A nanobody against a putative quinol monooxygenase from Geminicoccus

A phenylalanine on one helix of the target offers its ring to both CDR1 and CDR2 of the starting nanobody. The target is a putative quinol monooxygenase from Geminicoccus, possibly one domain of it. All structures and binding outcomes here are computational predictions rather than measurements, and only experiment could confirm them.

Target sequence: MITITAIIRAKPGHEEEVHQALLLSGSEGSAHEPGTLGYHVGRAVEDPAVFTTYERFASRQAMDLHNATTGKRFFDAVGHLLDGAPTFAVCEEIWVK

Starting nanobody: QVQLVESGGGLVQAGGSLRLSCAASGFLFFWSTAYWYRQAPGKEREWVAAINFNGGRIEYADSVKGRFTISRDNAKNTVYLQMNSLKPEDTAVYYCYVESQGKYWGQGTQVTVSA

Computed backbone of the complex, before any changes:
């Protein structure tokens, strides 16, 4: 099980565009990527420009497919509207309750 | 995992041009920040240029401003360094460096500028 945790910051005035693009990424992953097992999006309570993702993939191949398809579409749509690159980590799951 | 392979180095006369390429493998490349560094004989490795993930922020060392241009092609997972008006002091091994999940260095490509 491979995961991505990301922190994504929108440029001022572009928060809703980034919000909608993340929702689209989640819905496309669910509809078209059987190896994308989870896609969780949060918005920071104290900062409307900040979003988080927690993404779960069956394998590295599944993650690579997601990044090459849904991930690239997200980049093409709103990459220029981000305030810096996302901070992220690619992980193996160590503990799941 | 990111793998970086530089190419385009060589011997060139002063005033000439070279274009360096750094081919990355990995889908995370388009979220990365990419850099060029160089190391001349007997000197510390020094930063040359940087480009953020979408090309929106580009920075250069003062010694190369106006002569070098960093660019990226995310469709090809490649970073470029166009080096114009080369001087003998630009002689160095040039390294591609990418920050994403980790910190990744290429093996380097030699650039030699003759008088």

Numbering runs sequentially along each chain, not by an antibody scheme. The target's phenylalanine is Phe75, touched by the binder's Phe30 and Trp31 in CDR1 and Phe53 and Asn54 in CDR2. Nearby, the target's Gly84, Ala85 and Pro86 form a loop leading into the strand bearing Phe88, where CDR3 meets it. Each round makes one or more swaps in the template, the best design so far.

Round 1. Swapping Phe30 to Met in CDR1 and Gly102 to Arg in CDR3 is expected to help, and both enter the template. Met30 keeps the target's Gly71 and Phe75 but lets go of Lys72. Position 102 makes no stable contact before or after. A flexible side chain may suit the helix better than a ring, though the swaps are not separated here.

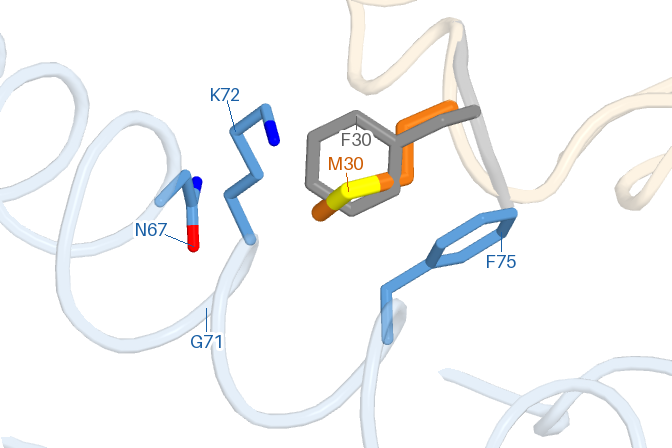
Phe30 to Met beside the target's Asn67, Gly71, Lys72 and Phe75, with the old side chain gray, the new one orange and target residues blue. Each close-up shows one of several predicted models, with close polar atoms joined by dashes; some don't hold up in repeat predictions, and the text doesn't count them.

Round 2. Thr33 to Glu, in CDR1, is also expected to help and is kept. Threonine has no lasting contact, whereas the longer glutamate grazes the target's Ala85; the binder's Met30 meanwhile leaves Gly71. The added reach may matter, but so light a touch explains little.

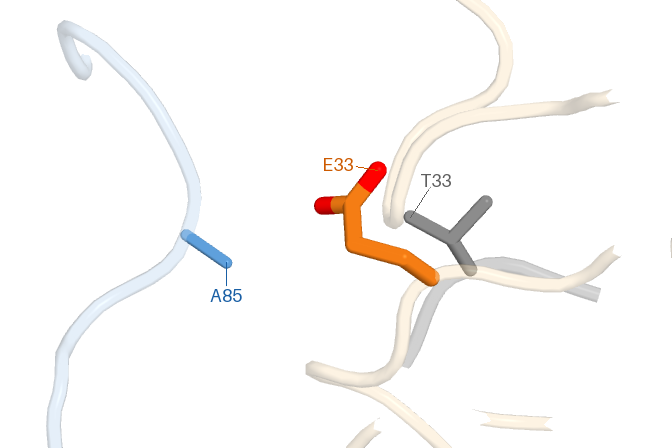
Thr33 to Glu, with the target's Ala85.

Round 3. Gln101 to Leu, in CDR3, is expected to hurt. In this template glutamine lies against the target's Ala89 and Val90 and hydrogen-bonds to the Val90 backbone. Leucine cannot make that bond and retains only Ala89. Elsewhere the binder's Trp31 gains Phe88 and Met30 loses Lys72.

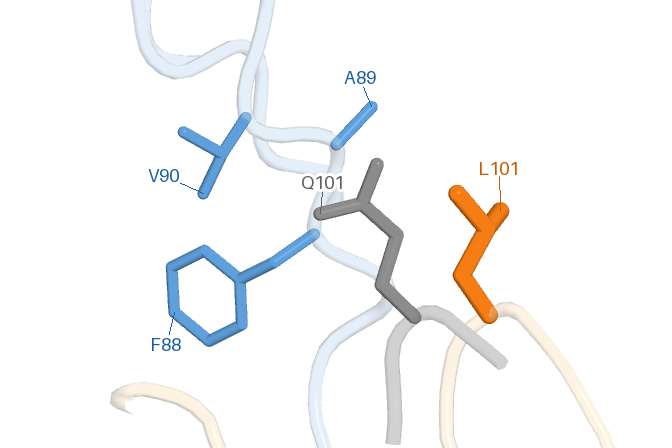
Gln101 to Leu, with the target's Phe88, Ala89 and Val90.

Round 4. With Ser100 to Gln in CDR3, no real change is expected, and the template stands. Glutamine rests on the target's Phe88, which serine only brushes, and the binder's Met30 regains Gly71. However, neighbouring Gln101 slips off Ala89, so gains and losses may cancel.

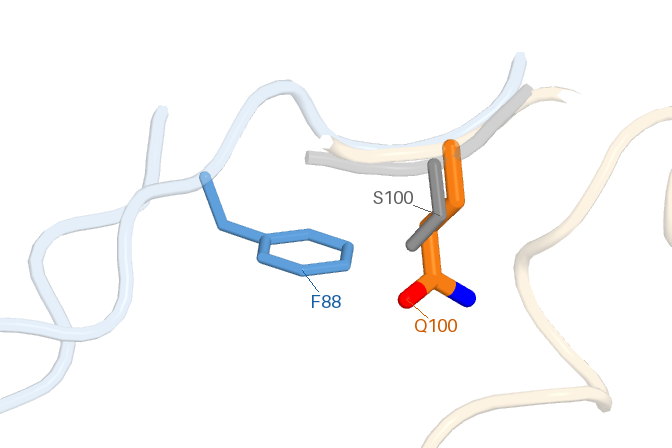
Ser100 to Gln, with the target's Phe88.

Round 5. Together, Phe53 to Ile and Asn54 to Leu in CDR2 are expected to hurt badly. In the template, Phe53 covers the target's Phe75, Gly79, Gly84 and Ala85, while Asn54 touches Phe75 and hydrogen-bonds to the Gly79 backbone. The variant cannot be placed reliably on the target, and this round alone cannot assign the blame.

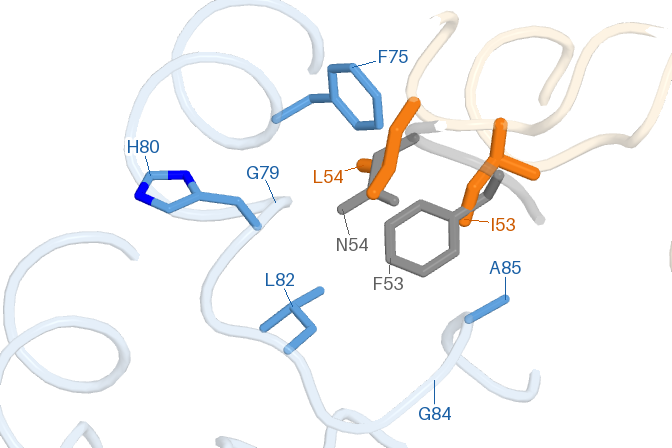
Phe53 to Ile and Asn54 to Leu, with the target's Phe75, Gly79, His80, Gly84 and Ala85.

Round 6. Replacing Glu33 with Ile is expected to hurt. The faint contact with the target's Ala85 disappears. Like the original threonine, isoleucine is shorter than glutamate and branches near the backbone, so it perhaps falls short of the loop.

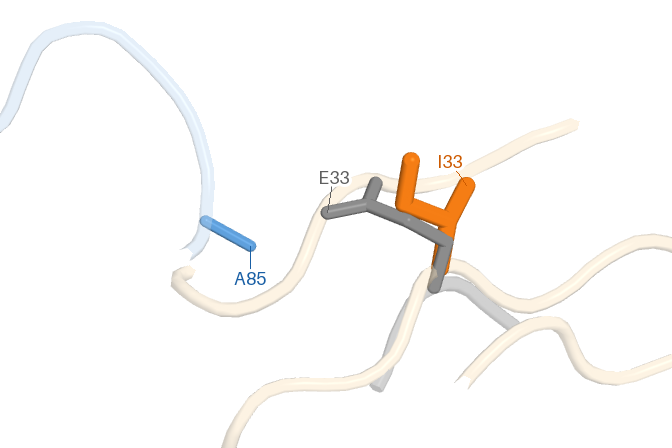
Glu33 to Ile, with the target's Ala85.

Round 7. Met30 to Trp is likewise expected to hurt. Tryptophan meets the same target residues, Lys72 and Phe75, while the binder's Gln101 loses Ala89. The bulky ring gains no new partner and may shift the nanobody slightly.

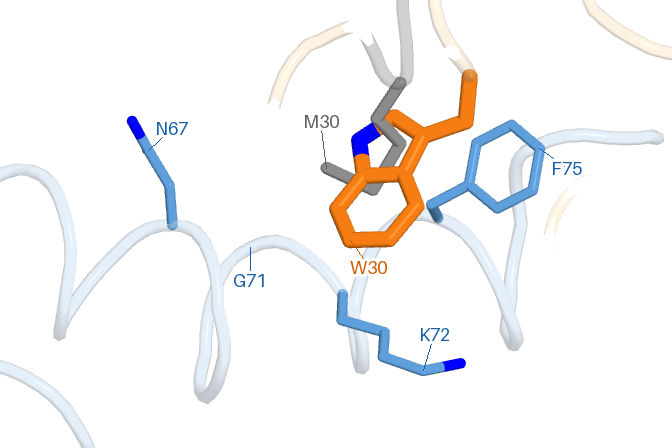
Met30 to Trp, with the target's Asn67, Gly71, Lys72 and Phe75.

Round 8. On its own, Phe53 to Ile is expected to hurt severely. No dependable binding arrangement emerges, so this swap is enough to account for round 5. The target's Gly79 and Gly84 lack side chains, and a flat ring probably lies against their exposed backbone better than a branched side chain can.

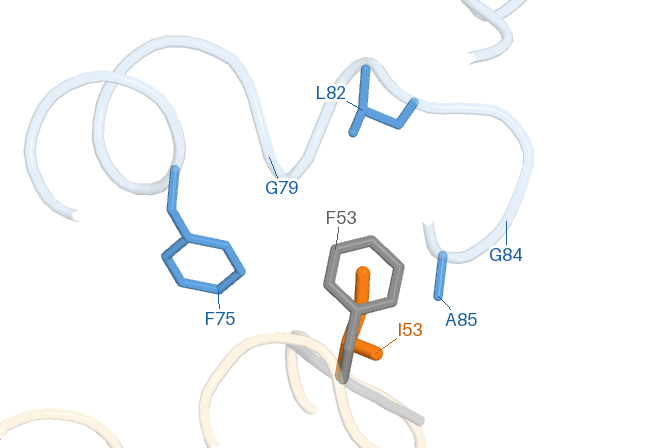
Phe53 to Ile, with the target's Phe75, Gly79, Gly84 and Ala85.

Round 9. Combining Leu28 to Gln and Glu33 to Leu in CDR1 with Asn54 to Tyr is expected to hurt a great deal. Position 28 keeps the target's Phe88 but drops Asn67, and position 33 leaves Ala85. Tyrosine trades the Gly79 hydrogen bond for one to Lys11 and lies against Phe75, Gly79 and His80, while the binder's Trp31 gains Phe88. The new contacts do not rescue the design, and no single swap can be blamed.

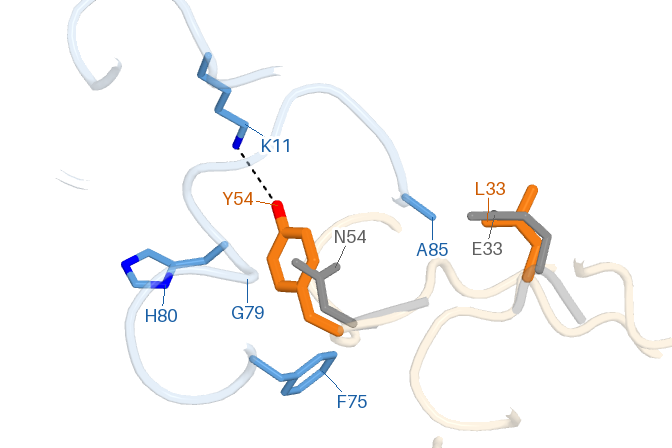
Asn54 to Tyr and Glu33 to Leu, with the target's Lys11, Phe75, Gly79, His80 and Ala85.

Round 10. Gly26 to Pro in CDR1, Phe53 to Asn and Asn54 to Asp are together expected to hurt greatly. Gly26 only skims the target's Arg60 in the template, and the variant's position is too uncertain to read contacts from. Given round 8, losing the Phe53 ring is a likely cause.

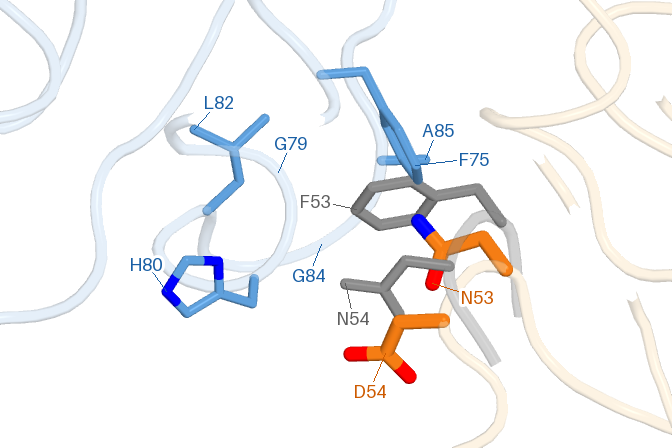
Phe53 to Asn and Asn54 to Asp, with the target's Phe75, Gly79, His80, Gly84 and Ala85.

Round 11. Asn54 to Lys is expected to hurt. Lysine lies along the target's Gly79 and His80, giving up both Phe75 and the backbone hydrogen bond, although the binder's Met30 recovers Gly71. A long, charged side chain may be a poor neighbour for the Phe75 ring.

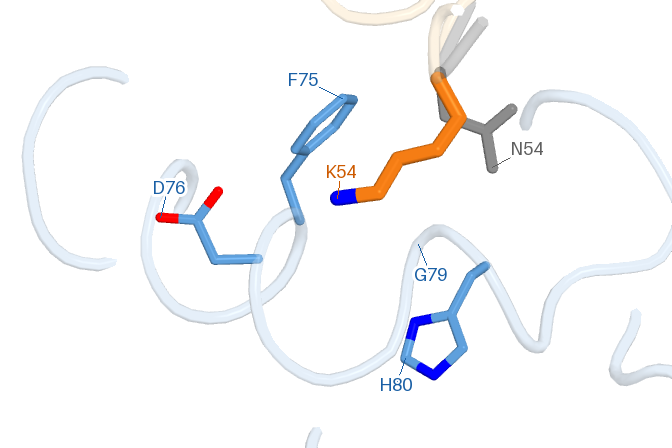
Asn54 to Lys, with the target's Phe75, Asp76, Gly79 and His80.

Round 12. For Phe53 to Glu, the expected harm is again large. The nanobody finds no convincing placement. A carboxylate would be costly to bury against the target's Phe75 and Ala85, and it lacks the ring's broad face.

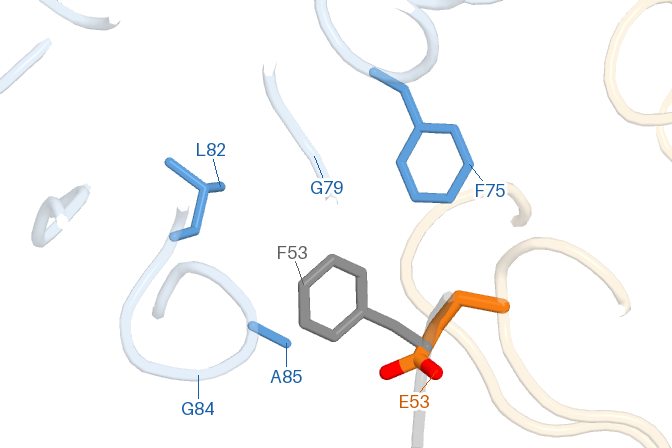
Phe53 to Glu, with the target's Phe75, Gly79, Gly84 and Ala85.

Round 13. Leu28 to Ala, Met30 to Phe and Trp31 to Phe, all in CDR1, are expected to hurt heavily. No trustworthy complex is modelled. In the template Trp31 spans the target's Phe74, Phe75, Leu82 and Pro86, and Leu28 meets Asn67 and Phe88. Shrinking both plausibly leaves this nonpolar patch underfilled, though neither swap is isolated.

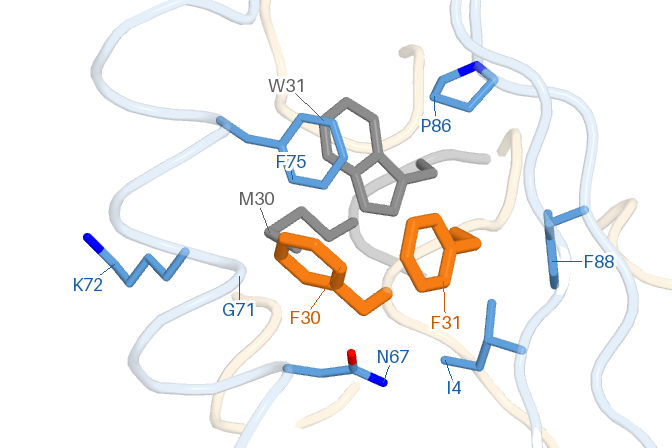
Trp31 to Phe and Met30 to Phe, with the target's Lys72, Phe75, Pro86 and Phe88.

Round 14. Asn54 to Asp is expected to make little difference and is not adopted. Aspartate stays on the target's Phe75 but loses the hydrogen bond to Gly79. That bond therefore seems dispensable, and lysine's poorer showing may owe more to leaving Phe75.

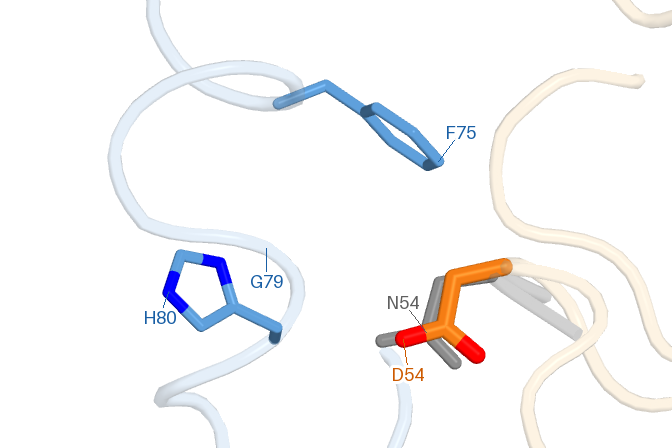
Asn54 to Asp, with the target's Phe75, Gly79 and His80.

Round 15. Ala34 to Pro in CDR1, Asn54 to Leu and Ser100 to Gln are jointly expected to help, and all join the template. Leucine replaces the hydrogen bond with nonpolar contact across the target's Phe75, Gly79 and His80. Position 34 stays clear of the target, and Gln100, like serine, only grazes Phe88. The binder's Met30 gains Gly71 and Trp31 gains Phe88. Leucine is a plausible contributor, but proline could also act by stiffening the loop.

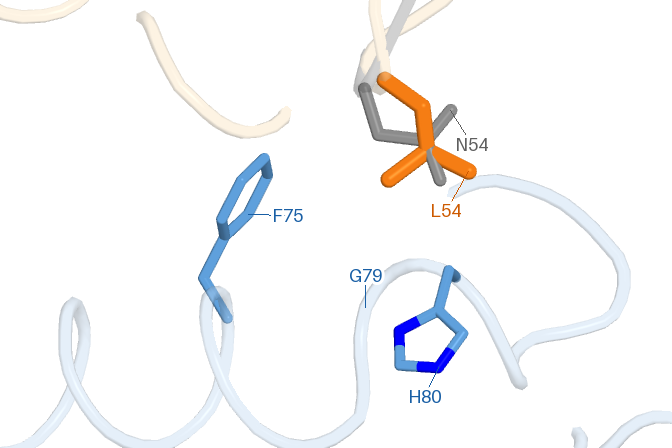
Asn54 to Leu, with the target's Phe75, Gly79 and His80.

Round 16. Gln101 to Leu, made in the new template, is expected to help and is carried forward. As in round 3, leucine keeps the target's Ala89 and forfeits Val90 and its hydrogen bond; here the binder's Met30 loses Gly71. These contacts do not explain the reversal, which presumably depends on the swaps of round 15.

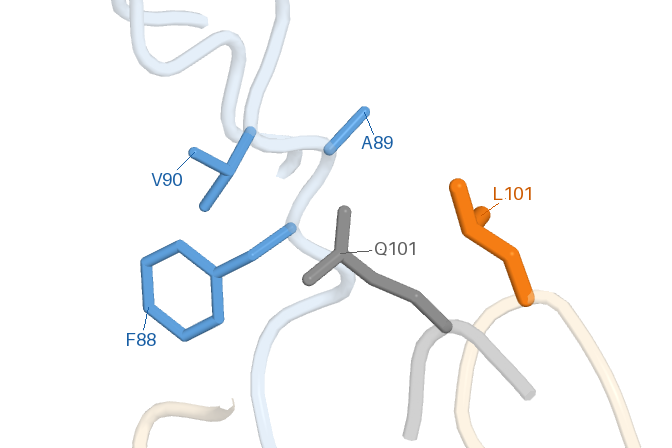
Gln101 to Leu, with the target's Phe88, Ala89 and Val90.

Round 17. Changing Leu28 to Lys is expected to hurt. Lysine stays on the target's Phe88 and turns the packing against Asn67 into a hydrogen bond. That bond may not repay the cost of placing a charge beside a nonpolar surface.

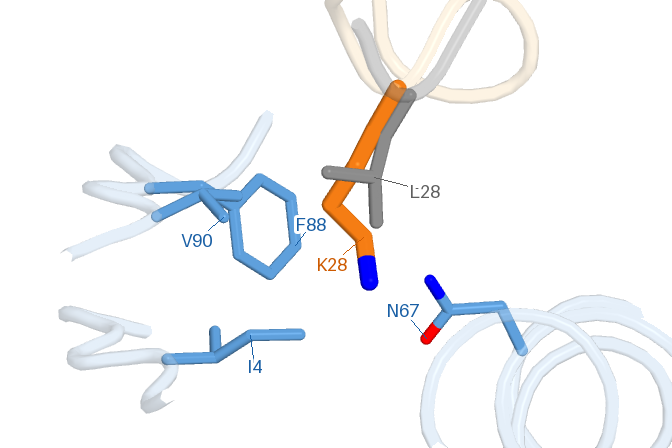
Leu28 to Lys, with the target's Ile4, Asn67, Phe88 and Val90.

Round 18. Reverting Arg102 to Gly is expected to be roughly neutral, so arginine stays. Neither residue holds a contact with the target. This suggests that Met30 supplied the gain in round 1, although the template has since changed.

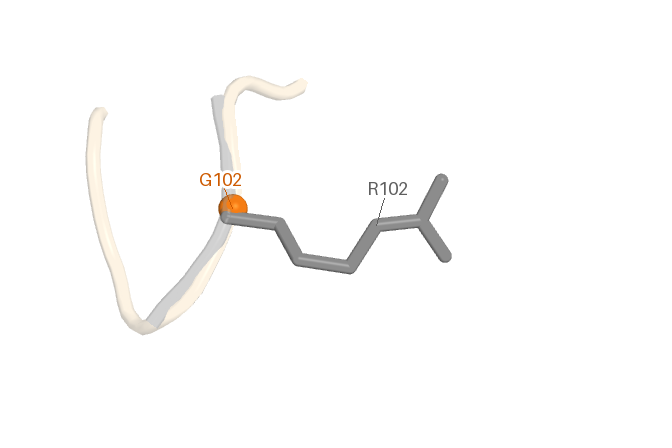
Arg102 to Gly, with no target residue near enough to draw.

The best design is the template from round 16, carrying Met30, Glu33, Pro34, Leu54, Gln100, Leu101 and Arg102. It is predicted to bind far better than the start, with a confidently modelled interface.

Final nanobody: QVQLVESGGGLVQAGGSLRLSCAASGFLFMWSEPYWYRQAPGKEREWVAAINFLGGRIEYADSVKGRFTISRDNAKNTVYLQMNSLKPEDTAVYYCYVEQLRKYWGQGTQVTVSA

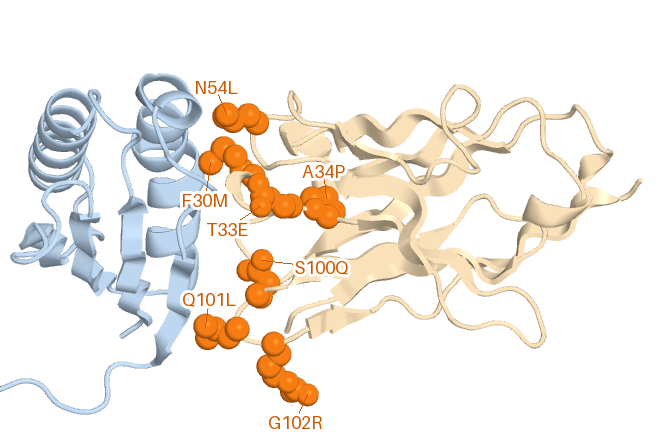
The final complex, with the target pale blue, the binder pale orange and side chains that differ from the start as orange spheres.

The predictions favor a largely nonpolar surface built around the target's Phe75. The binder's position 53 appears to need an aromatic ring over Phe75, Gly79, Gly84 and Ala85: every replacement tried, whether branched, polar or acidic, loses a reliable placement. The binder's Trp31, against Phe74, Phe75, Leu82, Pro86 and Phe88, also seems worth preserving, though it is never changed alone.

Around these rings, the predictions favor medium-sized hydrophobic side chains: leucine at 28 against the target's Asn67 and Phe88, methionine at 30 against Lys72 and Phe75, and leucine at 54, in the company of the binder's Pro34 and Gln100, against the target's Phe75, Gly79 and His80. Glutamate is preferred at 33, beside Ala85. Leucine at 101, on Ala89, is favored only once the swaps of round 15 are present. The predictions disfavor lysine at 28 or 54, tryptophan at 30 and isoleucine at 33, and they give little reason to pursue hydrogen bonds at the expense of nonpolar packing.